# Reading a nanobody interface on proteasome assembly chaperone 3

The starting design is a 122-residue nanobody modelled against proteasome assembly chaperone 3 from Digenea, where it lies across several strands and their adjoining loops. All structures and binding effects here come from computation, not experiment.

Target sequence: MKFPVTSTTELALLDGDVHIHILKIEFSDHLIISLSENGKLGDLVLSIKQHDPASLTGNPMIVRSVDTRTILGVEKMNSHLLTRQIEQALNTEKTILVSTNLRKDVSFKDAQLICERLTEM

Starting nanobody: EVQLVESGGGLVQPGRSLTLSCAASGFTVRNYLTGWYRQAPGKQRELVALIVAEHPFYADSVKGRFTISRDNAKNSIYLQMNSLRPEDTALYYCAKFNLDATSDNVDDAAYWGQGTQVTVSS

Predicted complex (target, then binder):
Amino acid sequence: MKFPVTSTTELALLDGDVHIHILKIEFSDHLIISLSENGKLGDLVLSIKQHDPASLTGNPMIVRSVDTRTILGVEKMNSHLLTRQIEQALNTEKTILVSTNLRKDVSFKDAQLICERLTEM
Amino acid sequence: EVQLVESGGGLVQPGRSLTLSCAASGFTVRNYLTGWYRQAPGKQRELVALIVAEHPFYADSVKGRFTISRDNAKNSIYLQMNSLRPEDTALYYCAKFNLDATSDNVDDAAYWGQGTQVTVSS
């Protein structure tokens, strides 16, 4: 009923004055994000949350690690780092899929801009 | 030029099944974000199902009953609708998302076909 919700925006990156398009589609249990310069889907990276249940006695707070896995396209460290930054910034229990179709690696500063825009969407 | 042609709609009884088809031309479905929307009388158009690469996603209202699929060789997208209910009555649209869209109205930022009517009624 409330989901899915779709939102889009445009963002000018600092490095290279690159203009990208951001699409966010939020489902009840998944979040799909597309970062694209040219409107096509790119490499697809899945964010996987890992629960560490080794000891829950006295401290039930979850210490979570996040793994990323390329499920389509080319394995790239920058795509994984960007996906991890997005997961951290959004801090959601939802599984996140990130499609990146960008010609250049995203700088740390530009990754921060992307994350800030995603939280505002 | 982008074209999307939906077919397979009809009048069916509750609990029955239908398969919708969408023939696409002017783009390669594999390279884009595609899916199905529907619009019931007096309601806003809503996203029903979406396929990203090989991965399907569904609105809560149809999860478990509908299956989206894609045939890259035929450049076509399908929606298998099982266990149909009267509330599934709607005009069903195949959509290609325009990832270059502005921020103002994302539902209008897609290419649409003319739609195919599904009516679920006793």

Numbering runs sequentially along each chain, with no antibody scheme, and residues belong to the nanobody unless marked as the target's.

CDR2 covers a largely hydrophobic surface. F57 sits against target F27, H30, I32 and L97, while L50 meets target F27, V52 target L41 and L44, and H55 target I71. In CDR1, Y32 rests on target G39 and K40, and target L41 receives both packing from L33 and a backbone hydrogen bond from N31.

CDR3 places F97 on target I25, L99 on target L23, G39 and K40, and D100 on target H21. From the framework, L47 touches target P4, D60 hydrogen-bonds to target S28, and K63 forms a salt bridge with target D29. Each variant is compared with the parent sequence, meaning the best design up to that point.

## 1. Y32S

With Y32S in CDR1, the modelled interface improves. Serine gives up the ring's packing on target G39 and K40 and only grazes target L41. Elsewhere, L50 gains target I32, L99 trades target L23 for L41, and D100 reaches target G39, although N31 loses its backbone hydrogen bond. Removing bulk may let the neighbouring loops settle better. The swap enters the parent sequence.

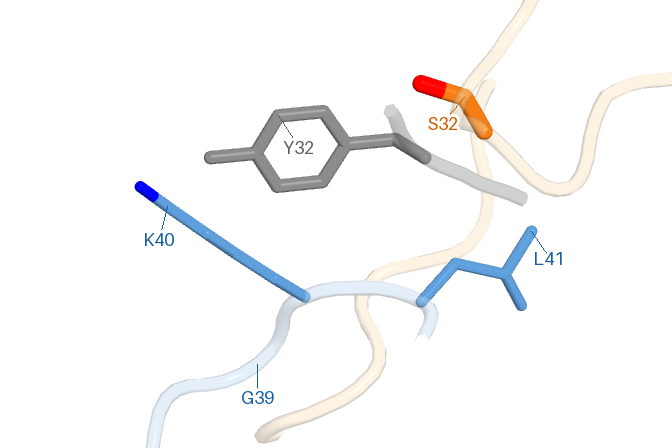
Y32S beside target G39, K40 and L41, with the old side chain gray, the new one orange and target residues blue. Only one of the repeated predictions is pictured each time, with dashes for its possible hydrogen bonds; some don't hold up in repeat predictions, and the text doesn't count them.

## 2. S103G

S103G in CDR3 is predicted to be tolerated, with no advantage. The hydrogen bond to target T8 comes from the backbone, so glycine keeps it, which probably explains why the side chain is dispensable. V52 loses target L44 and D104 loses its bond to the backbone of target T8, at no evident cost. S103 stays.

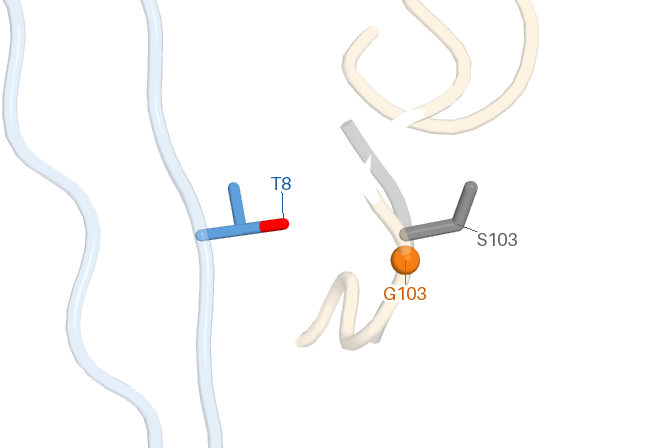
S103G shown with target T8.

## 3. L33M/H55I

Combining L33M in CDR1 with H55I in CDR2 is expected to help. Methionine keeps leucine's faint contacts with target L23, I25 and L41 and adds one with target I32. Isoleucine touches target I71 more lightly than histidine does, while V52 loses target L44 and L99 loses target K40.

Both new side chains suit nonpolar surroundings, but the contacts do not explain the gain, and neither swap can be credited alone. Both are carried forward.

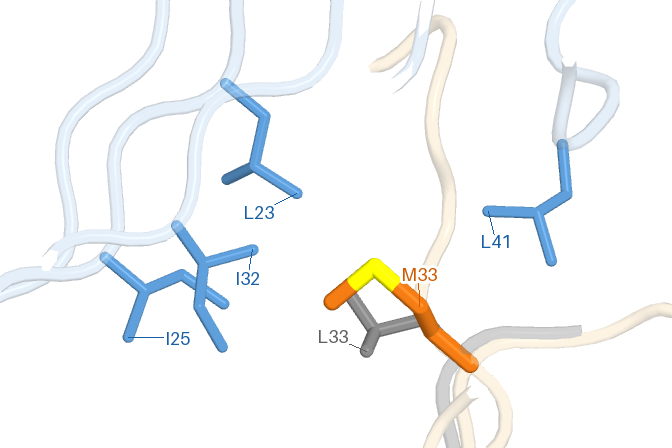
L33M among target L23, I25, I32 and L41.

## 4. D104H

The CDR3 swap D104H leaves the modelled interaction about as strong as before. Aspartate lies against target S7 and hydrogen-bonds to both the side chain and backbone of target T8. Histidine retains the backbone bond and leans on target T9, apparently an even trade. The parent sequence keeps D104.

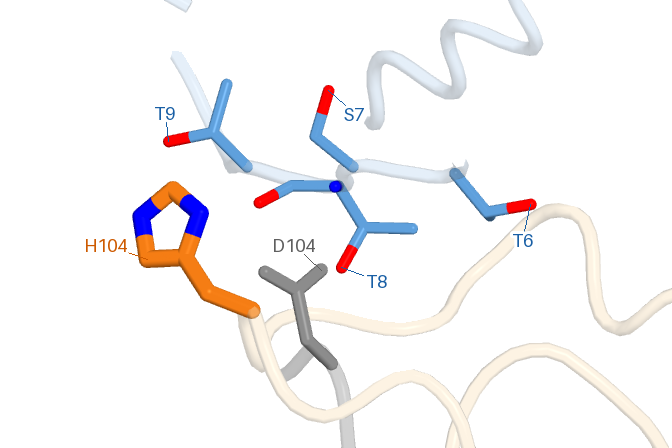
D104H alongside target T6, S7, T8 and T9.

## 5. L99F/D104T

With L99F/D104T in CDR3, the nanobody is less likely to bind, by the model. Phenylalanine keeps target G39 and L41 and adds target L23, S34 and K40. Threonine, however, loses the hydrogen bonds to target T8, and A59 comes away from target P4. Either the lost bonds or the ring's bulk could be responsible, so broader contact at one position is no guarantee of a gain. Neither swap is kept.

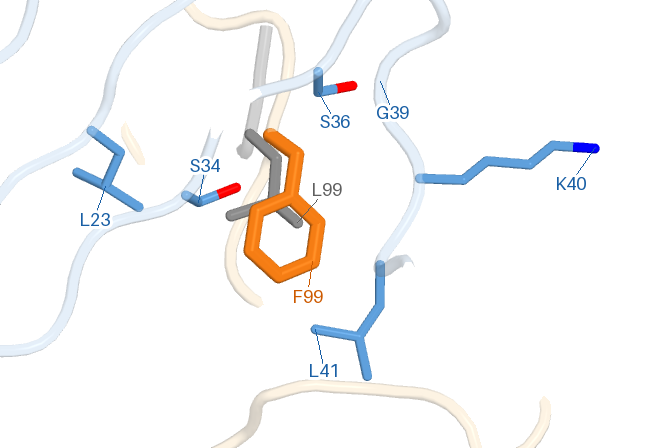
L99F with target L23, S34, S36, G39, K40 and L41.

## 6. M33D/F97L

M33D in CDR1 together with F97L in CDR3 is predicted to be severely damaging. The variant cannot be placed reliably, so its contacts are unknown. In the parent sequence, M33 borders target L23, I25, I32 and L41, and F97 covers target I25. A carboxylate would probably pay to shed water in that greasy setting, and leucine offers less surface than the ring, but the two effects cannot be separated. The pair is dropped.

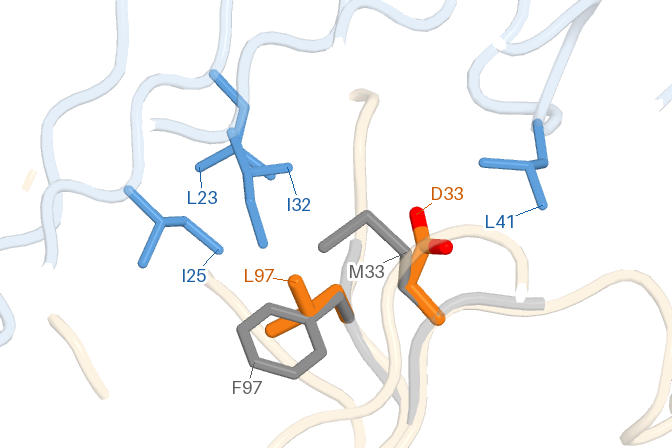
M33D/F97L laid onto the earlier design's pose, with target L23, I25, I32 and L41.

## 7. I55N/L99Q/D100Y

I55N/L99Q/D100Y, spanning CDR2 and CDR3, makes binding far less likely, by the model. No dependable binding orientation emerges. Polar amides replace the aliphatic side chains near target I71 and on target G39 and L41, while a large ring replaces the aspartate on target H21. Lost hydrophobic packing is a plausible cause, though no single swap can be blamed. The parent sequence stands.

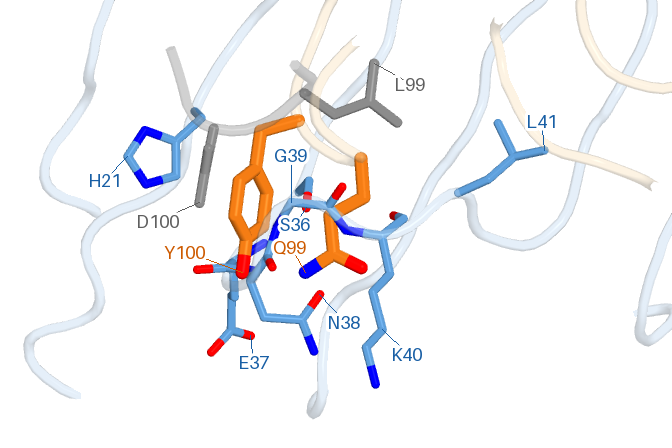
L99Q and D100Y superimposed on the earlier design's pose, with target H21, S36, E37, N38, G39, K40 and L41.

## 8. F57R

After F57R in CDR2, the modelled interaction gets much weaker. Phenylalanine nestles among target F27, H30, I32 and L97, whereas the variant docks differently, with arginine against target M77. This lone swap suggests that the mostly nonpolar patch cannot accommodate a long, charged side chain. Arginine is not adopted.

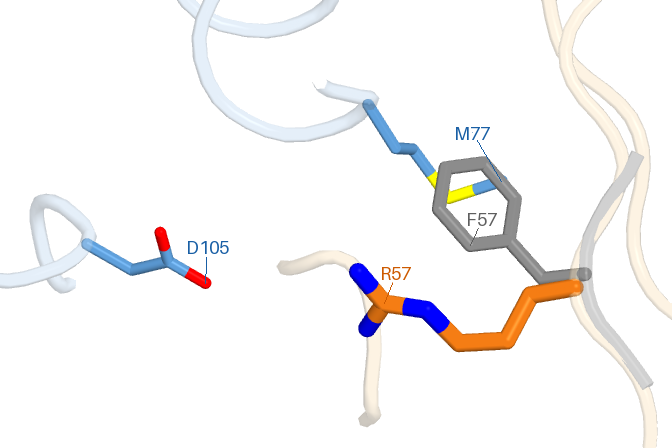
F57R with the old binder laid onto the new pose, showing target M77 and D105.

## 9. L50V

L50V in CDR2 is expected neither to help nor to hurt. Leucine spans target I25, F27 and I32, while the shorter valine reaches only target F27. Keeping a hydrophobic contact with that ring seems to be enough. The parent sequence retains L50.

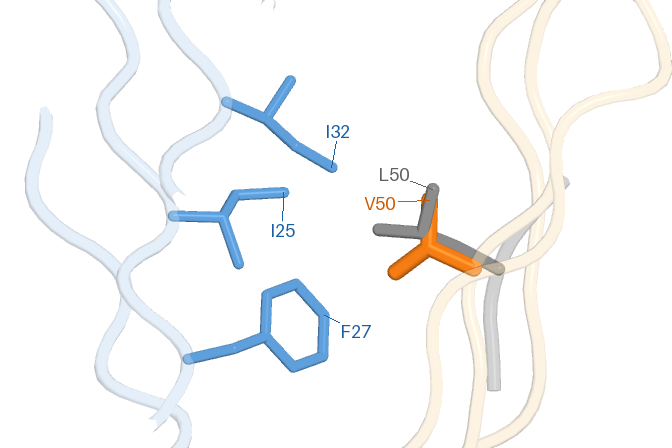
L50V next to target I25, F27 and I32.

## 10. S32I

The modelled interface deteriorates with S32I in CDR1. Both side chains merely brush target L41, so the differences lie elsewhere. V52 gains target L44 and L97 and L99 regains target K40, but L50 loses target I32 and A59 loses target P4. Since serine outperforms both tyrosine and isoleucine, a small residue here may let the whole nanobody seat better. Serine remains.

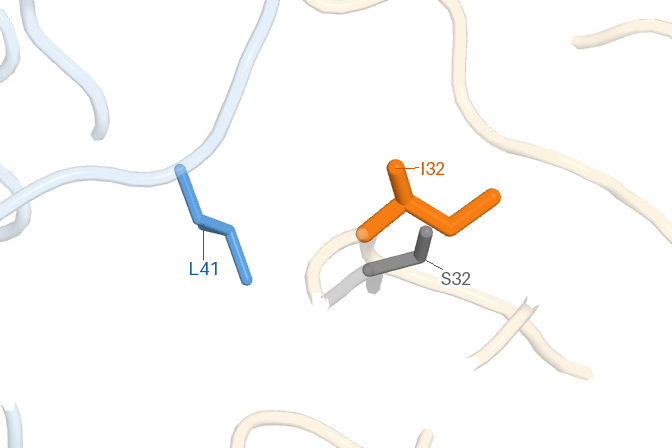
S32I near target L41.

## 11. N31A/F57L/A109L

N31A/F57L/A109L, one swap in each CDR, is predicted to be advantageous. A31 skims target L41 just as asparagine does. L57 holds target F27, H30 and I32 but releases target L97, which I55 now picks up. L109 makes light contact with target T6 and T8, where alanine has no steady partner. V52 also gains target L44, and T102 target T9.

Position 57 apparently does not need an aromatic ring, although the benefit belongs to the three swaps together. All three join the parent sequence.

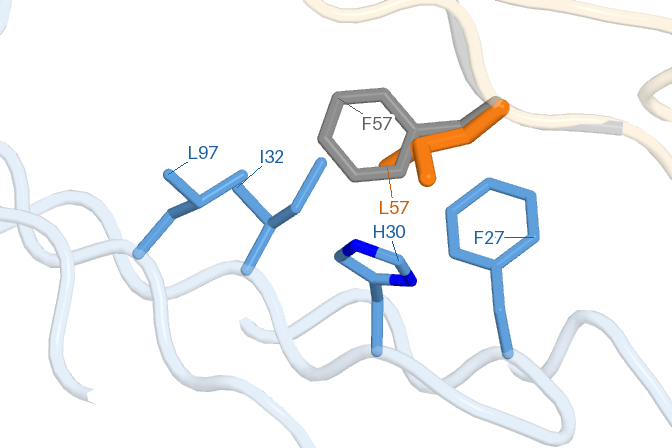
F57L among target F27, H30, I32 and L97.

## 12. L99Y/L109H

The CDR3 pair L99Y/L109H is expected to hurt. Tyrosine reaches target L23 and makes a backbone hydrogen bond with target G39, but gives up leucine's packing on target S34 and L41. H109 only grazes target T8. Farther away, V52 loses target L41, A59 loses target P4, and D60 loses its hydrogen bond to target S28. A ring at 99 may unsettle the wider fit, though H109 could contribute. Both leucines stay.

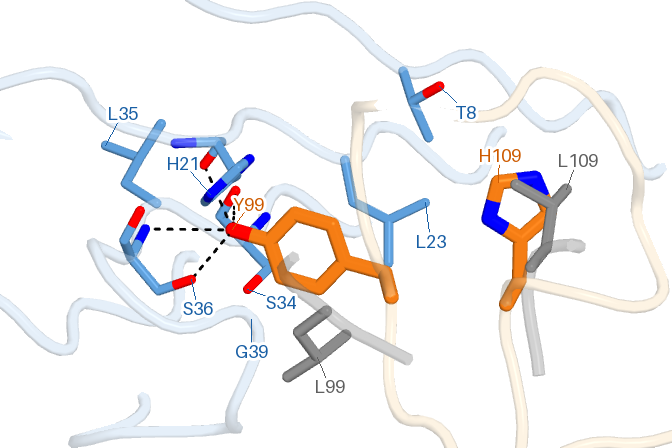
L99Y/L109H with target T8, H21, L23, S34, L35, S36 and G39.

## 13. A31D

With A31D in CDR1, the nanobody is about as likely to bind, by the model. Aspartate keeps the glancing contact with target L41 and adds another with target L72. The position probably lies far enough out on the rim for a charge to remain solvated. A31 is retained.

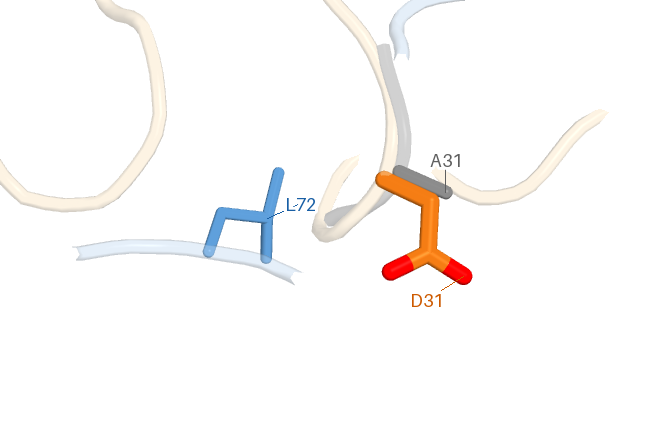
A31D beside target L72.

## 14. I55G/Y58G

With I55G/Y58G in CDR2, the modelled interface deteriorates sharply. No trustworthy placement is found. The swaps remove the packing of I55 on target I71 and L97, along with the slight touch of Y58 on target F27. Two glycines may also loosen the segment that presents L57, so the damage could reflect lost shape as much as lost contact. Neither is carried forward.

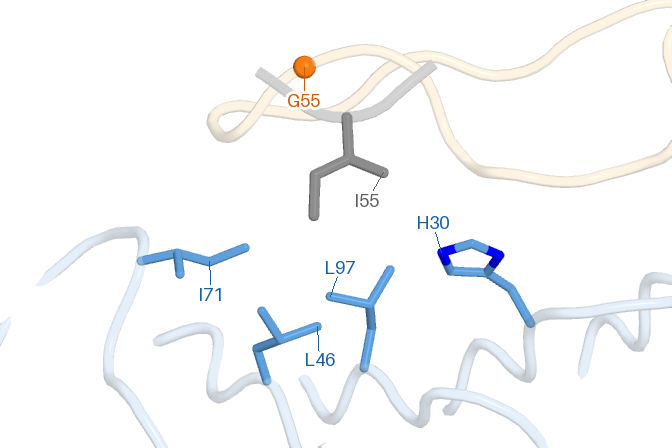
I55G laid onto the earlier design's pose, with target H30, L46, I71 and L97.

## 15. S32R/L99E

S32R in CDR1 plus L99E in CDR3 is expected to hurt badly. Arginine, like serine, hardly reaches target L41. Glutamate keeps target G39 but loses target S34 and L41, while A59 and T102 also lose their packing. New contacts, including a salt bridge from E46 to target K2, do not compensate. Charge at 99 and bulk at 32 are both plausible causes, and the parent sequence is unchanged.

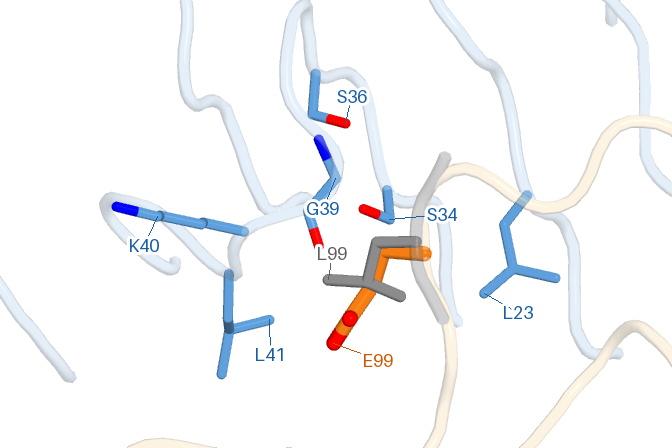
L99E with target L23, S34, S36, G39, K40 and L41.

## 16. A53V/A59M/D100Y

The modelled interaction gets weaker with A53V/A59M/D100Y, in CDR2 and CDR3. Position 53 moves from target I71 to target L44 and L72, and M59 stays on target P4. Y100 adds target N38 but loses the backbone hydrogen bond to target H21. D60 loses its backbone bond with target F3, amid mixed packing changes elsewhere. The added bulk may pull these bonds out of alignment. None of the swaps is kept.

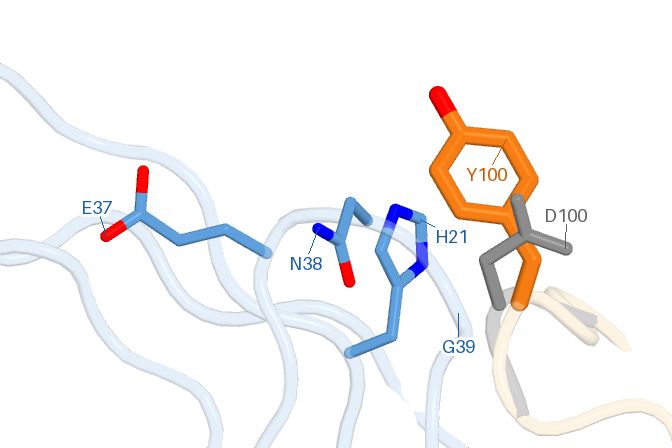
D100Y beside target H21, E37, N38 and G39.

## 17. A31F/I55S/A59S

A31F/I55S/A59S, across CDR1 and CDR2, is predicted to be tolerated, without a net gain. F31 packs against target L72, where alanine only skims target L41. S55 loosens the contact with target I71 and L97, and S59 still rests on target P4. A gain at 31 may offset a loss at 55, or both may matter little. The parent sequence is retained.

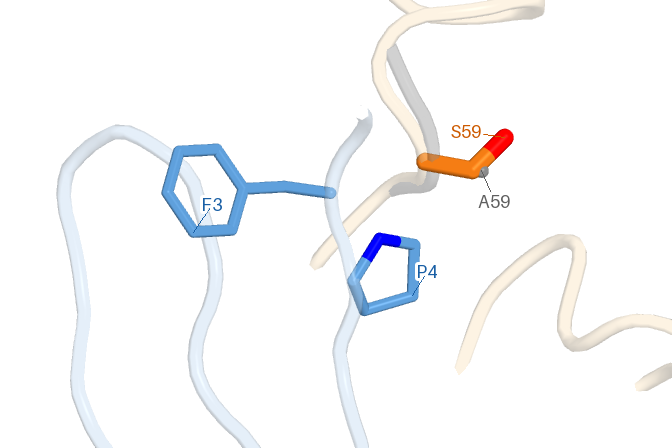
A59S next to target F3 and P4.

## What this target wants from a binder

The best design is variant 11, which carries N31A/Y32S/L33M/H55I/F57L/A109L relative to the start. Its interface is confidently predicted, and by the model it is far more likely to bind than the starting nanobody.

Final sequence: EVQLVESGGGLVQPGRSLTLSCAASGFTVRASMTGWYRQAPGKQRELVALIVAEIPLYADSVKGRFTISRDNAKNSIYLQMNSLRPEDTALYYCAKFNLDATSDNVDDLAYWGQGTQVTVSS

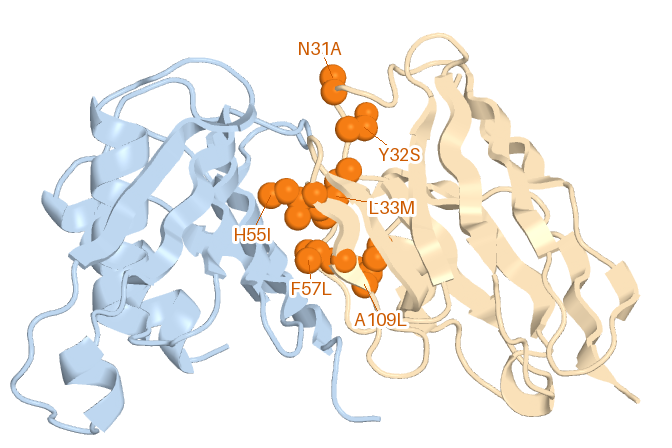
The whole final complex, with the target pale blue, the binder pale orange and side chains that differ from the start as orange spheres.

The predictions favor a hydrophobic CDR2 face, with L50, V52, A53, I55 and L57 covering target F27, H30, I32, L41, L44, I71 and L97. Leucine or phenylalanine suits 57, and leucine or valine suits 50. Nearby, they favor a small serine at 32, a nonpolar residue at 33, F97 on target I25, and leucine at 99 against target S34, G39 and L41. Every variant replacing L99 fares worse, although each also carries other swaps.

Polar contacts surround this centre: D60 with target F3 and S28, K63 with target D29, and the backbones of D100 and S103 with target H21 and T8, respectively. Positions 31, 103 and 104 allow some variation.

The predictions argue most directly against arginine at 57 and bulky residues at 32. With less certainty, because the swaps come in combination, they also disfavor a charge at 33, aromatic or polar side chains at 99, tyrosine at 100, and paired glycines at 55 and 58.